# Changing a nanobody against a leucine-rich repeat protein

The target is a leucine-rich repeat protein from Ruminococcus bicirculans, possibly a single domain of a larger protein. The site lies near the C-terminal end of the chain shown, where a short strand runs into a loop and a helical turn. The binder is a nanobody of 114 residues.

Target sequence: MNSIFLYVEKNGEITITGLKEGVSDTSIVIPETIDGMPVVEIGPKAFEFSTITDIKIGKNIKKIGEKAFYMCNKLRSVTWSHKCDVIPVGCFFG

Starting design: QVQLQESGGGLVQAGGSLRLSCAASGSTEPILYMGWYRQAPGKQREFVAISLGGIIIIAGSVKGRFTISRDNAKNTVYLQMNSLEPEDTAVYYCNVYSGGRQYWGQGTQVTVSA

Co-folded model of the target and the binder:
Amino acid sequence: MNSIFLYVEKNGEITITGLKEGVSDTSIVIPETIDGMPVVEIGPKAFEFSTITDIKIGKNIKKIGEKAFYMCNKLRSVTWSHKCDVIPVGCFFG
Amino acid sequence: QVQLQESGGGLVQAGGSLRLSCAASGSTEPILYMGWYRQAPGKQREFVAISLGGIIIIAGSVKGRFTISRDNAKNTVYLQMNSLEPEDTAVYYCNVYSGGRQYWGQGTQVTVSA
Repeated sequence: MNSIFLYVEKNGEITITGLKEGVSDTSIVIPETIDGMPVVEIGPKAFEFSTITDIKIGKNIKKIGEKAFYMCNKLRSVTWSHKCDVIPVGCFFG
Repeated sequence: QVQLQESGGGLVQAGGSLRLSCAASGSTEPILYMGWYRQAPGKQREFVAISLGGIIIIAGSVKGRFTISRDNAKNTVYLQMNSLEPEDTAVYYCNVYSGGRQYWGQGTQVTVSA
């Protein structure tokens, strides 16, 4: 489930930093937790140049870093699970 | 500045369908995205869907039931709502981002009866 992600832990919270080498999945789900800790951030450039087509954003995500989806030319669908007033659209440019 | 004209709301029974539309006019800058939010009485406004440069961003709670589409020649966004549930009852607001600003429509009521 969380076996495809690179991540770091900071103060009991998880930041996704990318996909593991060799991952071919094009539909991915950002988990709500990793090792019992909330996944709260998709880090800068985490999915830069990825071939993903679909991604589901977990409900605990508070921040999506600069250029997280830069040059994701095949990305067509983002499923947003977090309650928010404004989608942070800048991370999708490139 | 940007003027938004929404239509398509109404009363429908559970399991039914509605199609919302929103036409934007008066924009002097490129429209970056168009989409929909909704607000039920006593609840926070929540995201429904936006169309952004060929990318569809959609709330998980409506994925598979709602479809967003956009006609760039008419600066018009549509929300096709299928398999409507009473929990979808809300005022639906058109949302447009242009020139670094968000613009909001007046809202159209969608009521889904059991």

Numbering is sequential along each chain and follows no antibody scheme. The target's strand spans S77 to W80, with L75 and R76 before it and the loop from S81 to I87 after it. V89 and F92 are helical, with F93 just beyond. In the starting design, the binder's CDR2 lies along the strand, while CDR1, CDR3 and the framework make further contacts.

Every structure and every change in binding described here is computed, and none is confirmed by measurement. Each trial is made on the working design, the best so far, and compared with it.

## Trial 1: L32E

The binder's L32, in CDR1, rests against the target's F93. L32E is predicted to yield a binder equivalent to the working design, and is not kept.

E32 makes no steady contact with the target, and the binder's Q102 leaves the target's V86. The leucine's contact with F93 apparently contributes little, and the glutamate may simply face solvent.

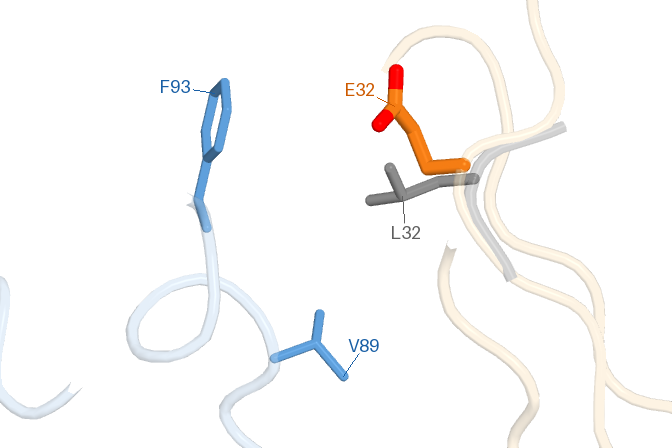
L32E near the target's V89 and F93, with the old side chain in gray, the new one in orange and target residues in blue. These views use one predicted model apiece and draw its polar contacts as dashes; a bond that most other predictions lack is treated as absent in the text.

## Trial 2: I55A

The binder's I55, in CDR2, lies against the target's L75. If I55A is introduced, binding is predicted to weaken greatly, so isoleucine stays.

The variant cannot be placed on the target with confidence. Alanine offers only a methyl group, probably too little to cover the hydrophobic surface around L75.

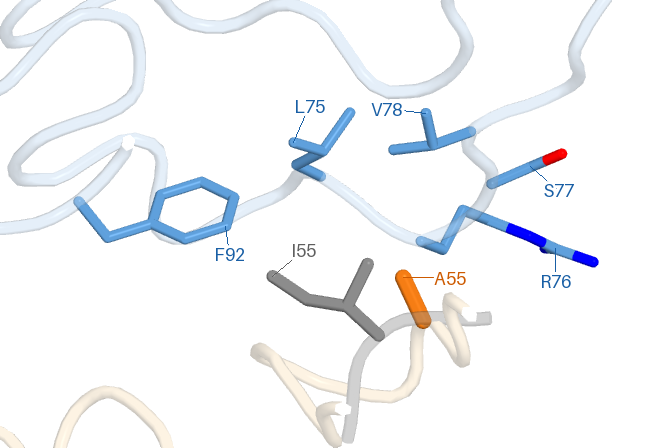
I55A with the target's L75, R76, S77, V78 and F92.

## Trial 3: L32M

L32M puts a flexible, nonpolar methionine in place of the CDR1 leucine that touches the target's F93. The predicted outcome is no change in affinity, and the working design stands.

M32 also touches F93. The binder's E46 and S61 reach the target's H82, S61 with a hydrogen bond, while its Y37 loses the target's D85 and its Q102 loses V86. These shifts may offset each other. As with glutamate, the choice at position 32 seems to matter little.

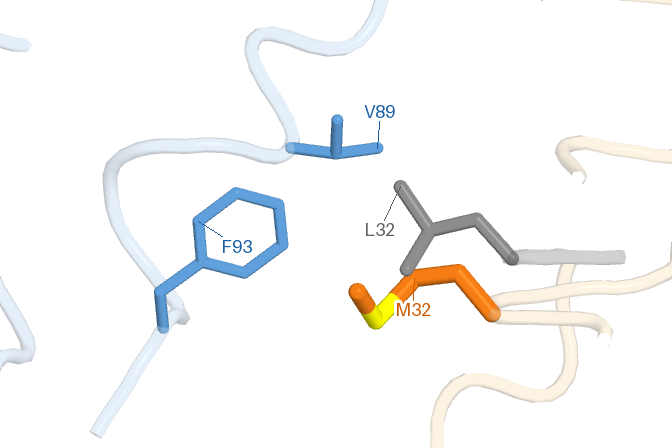
L32M beside the target's V89 and F93.

## Trial 4: I50Y

The binder's I50, in CDR2, meets the target's I87. I50Y is predicted to yield a looser binder and is dropped.

Y50 touches both I87 and V89, but the binder's I55 loses the target's L75, and its Q102 loses V86. The larger ring may shift the binder enough to spoil the fit elsewhere.

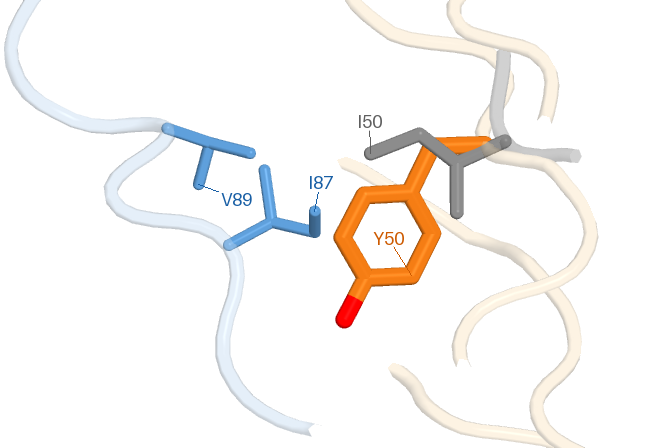
I50Y with the target's I87 and V89.

## Trial 5: G54Q

The binder's G54, in CDR2, only grazes the target's R76. With G54Q, binding is expected to improve, and this variant becomes the working design.

Q54 brushes the target's N73, L75 and R76. The binder's Y37 gains contact with the target's V86, while its L52 eases off V89 and its Q102 leaves V86. Glutamine suits an exposed, partly polar rim and may make the loop less flexible, but such light contacts do not clearly explain the gain.

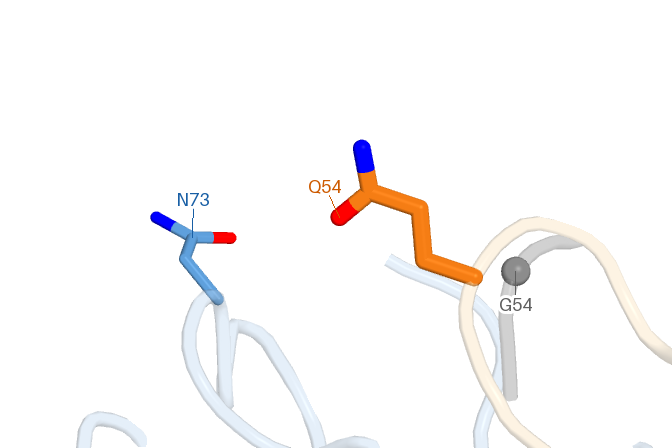
G54Q near the target's N73.

## Trial 6: I50E

I50E places a carboxylate where the binder's isoleucine touches the target's I87. The prediction is a large loss of affinity, and the change is discarded.

No reliable bound arrangement emerges. Burying a charge against nonpolar I87 would mean shedding water without gaining a partner. Taken with the tyrosine result, this suggests that position 50 suits a hydrophobic side chain of moderate size.

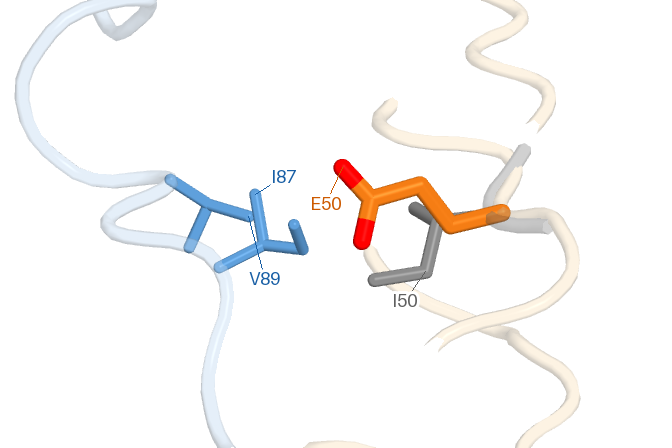
I50E, laid onto the earlier design's pose, with the target's I87 and V89.

## Trial 7: L52W

The binder's L52, in CDR2, makes only glancing contact with the target's V89, F92 and F93. L52W yields a looser binder in the prediction, so leucine remains.

W52 sits more firmly against V89 and F93, so the contacts alone do not explain the loss. The bulky indole may be hard to accommodate without straining the loop.

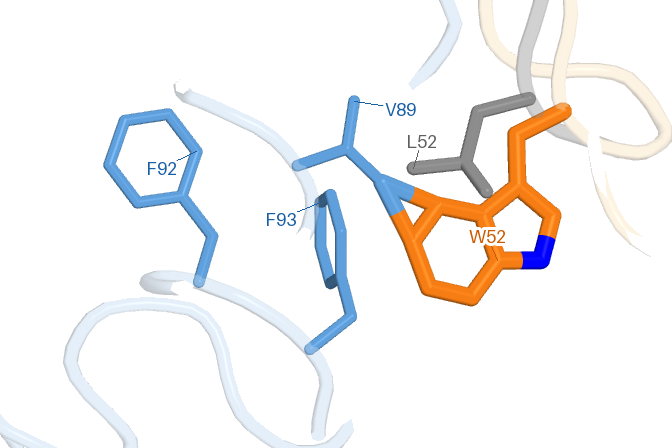
L52W with the target's V89, F92 and F93.

## Trial 8: I57S

The binder's I57, in CDR2, nestles against the target's V78 and F92. If I57S is introduced, predicted binding weakens sharply, and the change is not kept.

The model finds no convincing placement for this variant. Isoleucine bridges nonpolar residues of the strand and the helix, and a small, polar serine probably leaves that space unfilled.

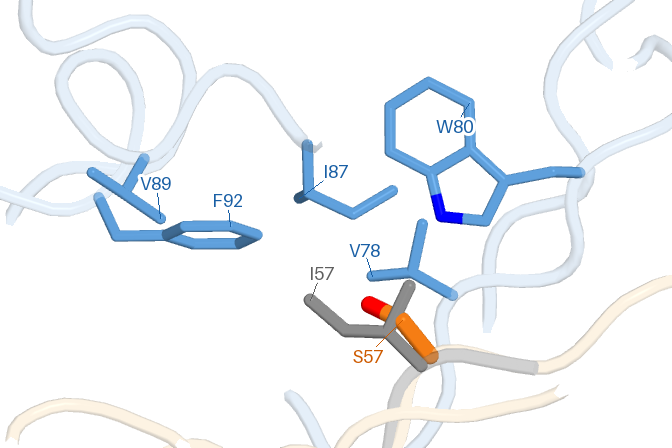
I57S among the target's V78, W80, I87, V89 and F92.

## Trial 9: L52K and I56M

This trial makes two CDR2 changes, L52K and I56M. The binder's L52 lightly touches the target's V89, F92 and F93, and its I56 forms backbone hydrogen bonds with the target's R76 and V78. The predicted outcome is a loss of affinity, and neither change is kept.

K52 lies against F93, and M56 retains the backbone bonds. Lysine brings charge to a nonpolar patch, and methionine favors a strand less than isoleucine does. Either could be responsible, since neither is tested alone.

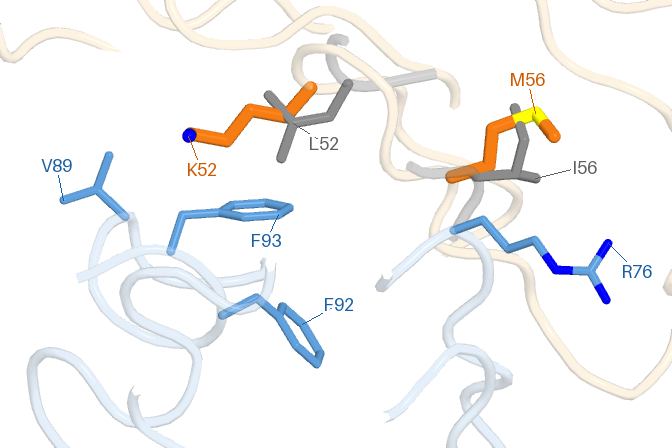
L52K and I56M with the target's R76, V89, F92 and F93.

## Trial 10: Y33H

The binder's Y33, in CDR1, leans on the target's V89. Y33H is computed to yield a binder on a par with the working design, so tyrosine stays.

H33 keeps the contact with V89. A smaller, more polar ring seems to serve equally well, which suggests that the tyrosine hydroxyl is dispensable.

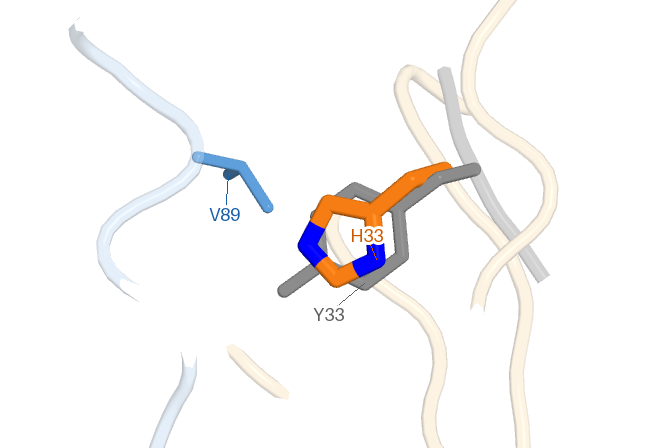
Y33H beside the target's V89.

## Trial 11: I56P

The binder's I56 pairs through its backbone with the target's R76 and V78. With I56P, binding is predicted to become much weaker, and the working design is unchanged.

The variant has no dependable position on the target. Proline lacks an amide hydrogen and constrains the backbone, so it probably breaks the strand pairing that methionine preserves in trial 9.

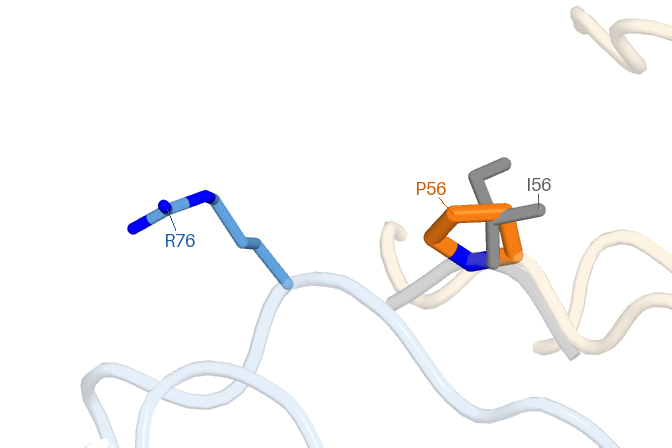
I56P near the target's R76.

## Trial 12: I55L

In the working design, the binder's I55 contacts the target's L75 and F92. For I55L, the predicted outcome is no change in affinity, and the variant is not adopted.

L55 keeps those contacts and also reaches R76 and S77, while the binder's Y37 slips off the target's D85. Unlike alanine, leucine retains the hydrophobic bulk of isoleucine, which probably explains why it is tolerated.

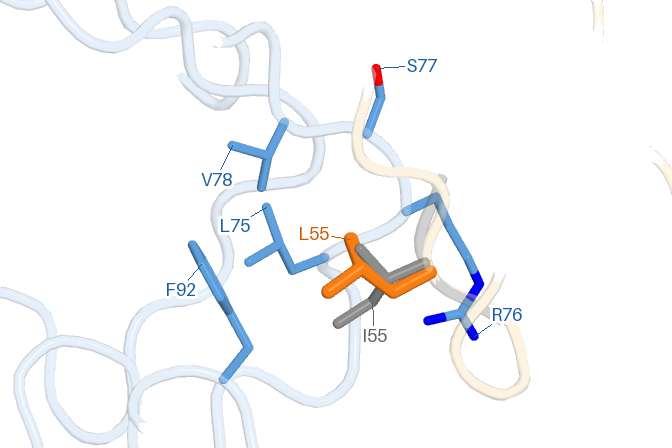
I55L with the target's L75, R76, S77, V78 and F92.

## Trial 13: A59Y

The binder's A59, at the end of CDR2, just skims the target's W80. A59Y is predicted to yield a tighter binder and joins G54Q in the working design.

Y59 extends to the target's H82 and K83. An aromatic ring can lie against a histidine and the aliphatic stem of a lysine, so the gain plausibly comes from covering loop surface beyond alanine's reach.

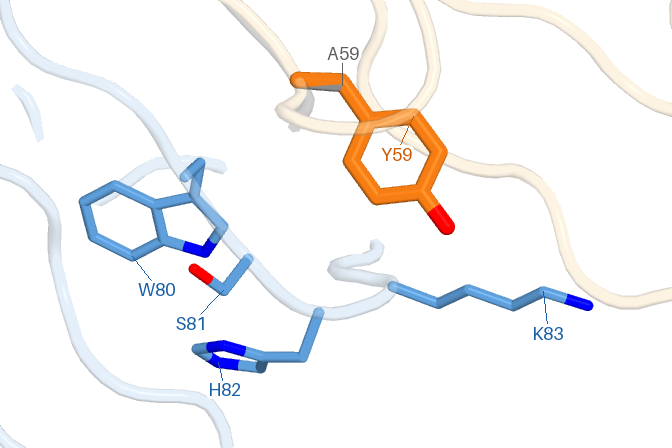
A59Y with the target's W80, S81, H82 and K83.

## Trial 14: I55L and S98L

This trial combines I55L in CDR2 with S98L in CDR3. The binder's I55 now touches the target's L75, while its S98 has no steady contact with the target. If both changes are introduced, binding is expected to improve, and both are carried forward.

L55 spreads across the target's L75, R76, S77, V78 and F92, whereas L98 makes no lasting contact. The binder's Y33 gains the target's F93, its L52 gains F92, and its I50 loses I87. I55L alone is predicted to be neutral in trial 12, but that design lacks Y59, and S98L is never tested alone. The gain therefore cannot be assigned to either change.

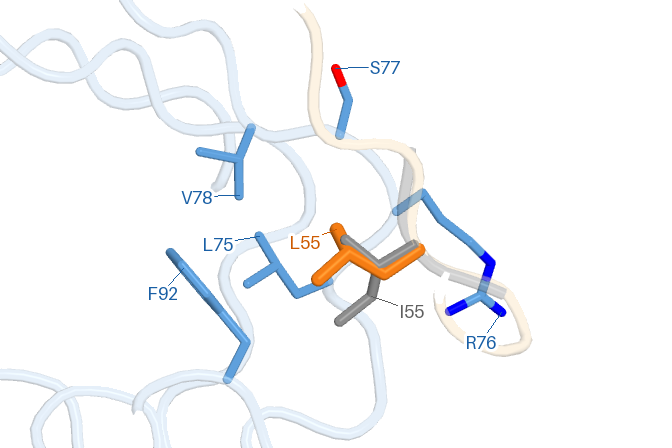
I55L against the target's L75, R76, S77, V78 and F92.

## Trial 15: L55E

The binder's L55 covers the target's stretch from L75 to V78, along with F92. For L55E, the prediction is a steep loss of affinity, so leucine is retained.

No trustworthy complex is obtained. Although the target's R76 offers a positive charge nearby, the carboxylate would probably face L75, V78 and F92. The alanine, leucine and glutamate results together point to a need for both bulk and hydrophobicity here.

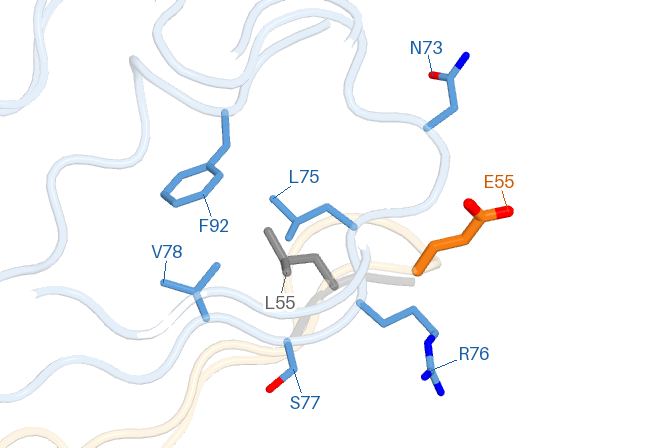
L55E with the target's N73, L75, R76, S77, V78 and F92.

## Trial 16: L32I

The binder's L32 still rests on the target's F93. L32I is predicted to yield an equivalent binder and is not kept.

I32 preserves that contact. Elsewhere, the binder's K43 comes close to the target's K83, a pairing of like charges with no evident net cost. Position 32 again appears tolerant.

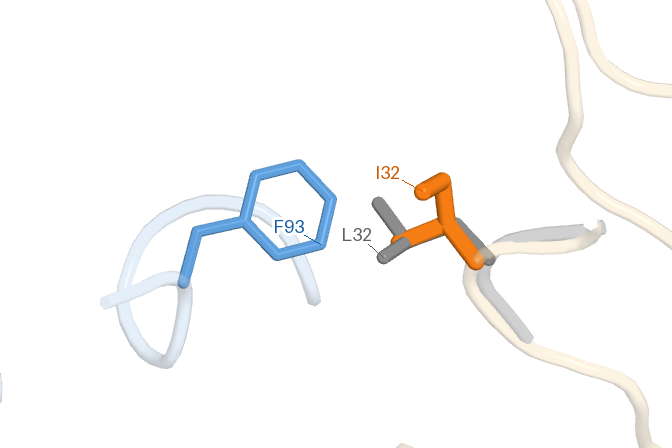
L32I beside the target's F93.

## The final design

The best design is the one from trial 14, carrying G54Q, I55L, A59Y and S98L. It is predicted to bind far better than the starting design, and its interface is modelled with confidence.

Final sequence: QVQLQESGGGLVQAGGSLRLSCAASGSTEPILYMGWYRQAPGKQREFVAISLGQLIIIYGSVKGRFTISRDNAKNTVYLQMNSLEPEDTAVYYCNVYLGGRQYWGQGTQVTVSA

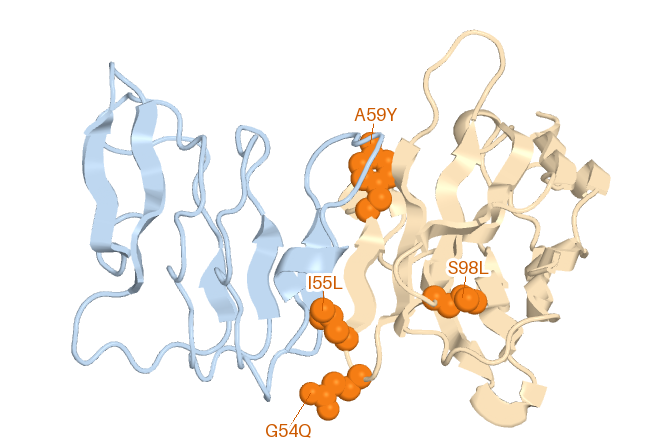
The whole final complex, with the target in pale blue, the binder in pale orange and the side chains that differ from the start as orange spheres.

## What this target wants from a binder

The predictions favor an intact strand pairing flanked by hydrophobic side chains. The binder's I56, I58 and G60 form backbone hydrogen bonds with the target's R76, V78 and W80, and proline at position 56 should be avoided. Binder position 55 needs leucine or isoleucine against the target's L75, and position 57 favors isoleucine against V78 and F92. The small or charged replacements tried at these positions bring large predicted losses.

The framework supports this core, though its contacts are not tested directly. The binder's F47 lies against the target's W80 and I87, its Y37 hydrogen-bonds to the backbone of I87, and its K63 to T79.

At the edges, the predictions favor glutamine at binder position 54, near the target's R76, and tyrosine at 59, against H82 and K83. Positions 50 and 52 do best with their medium-sized aliphatic residues. Large rings at either, and glutamate at 50, are disfavored, even where a ring adds contacts. Leucine at 98 is supported only in combination with L55. CDR1 is more permissive, with position 32 accepting every replacement tried and position 33 taking either tyrosine or histidine.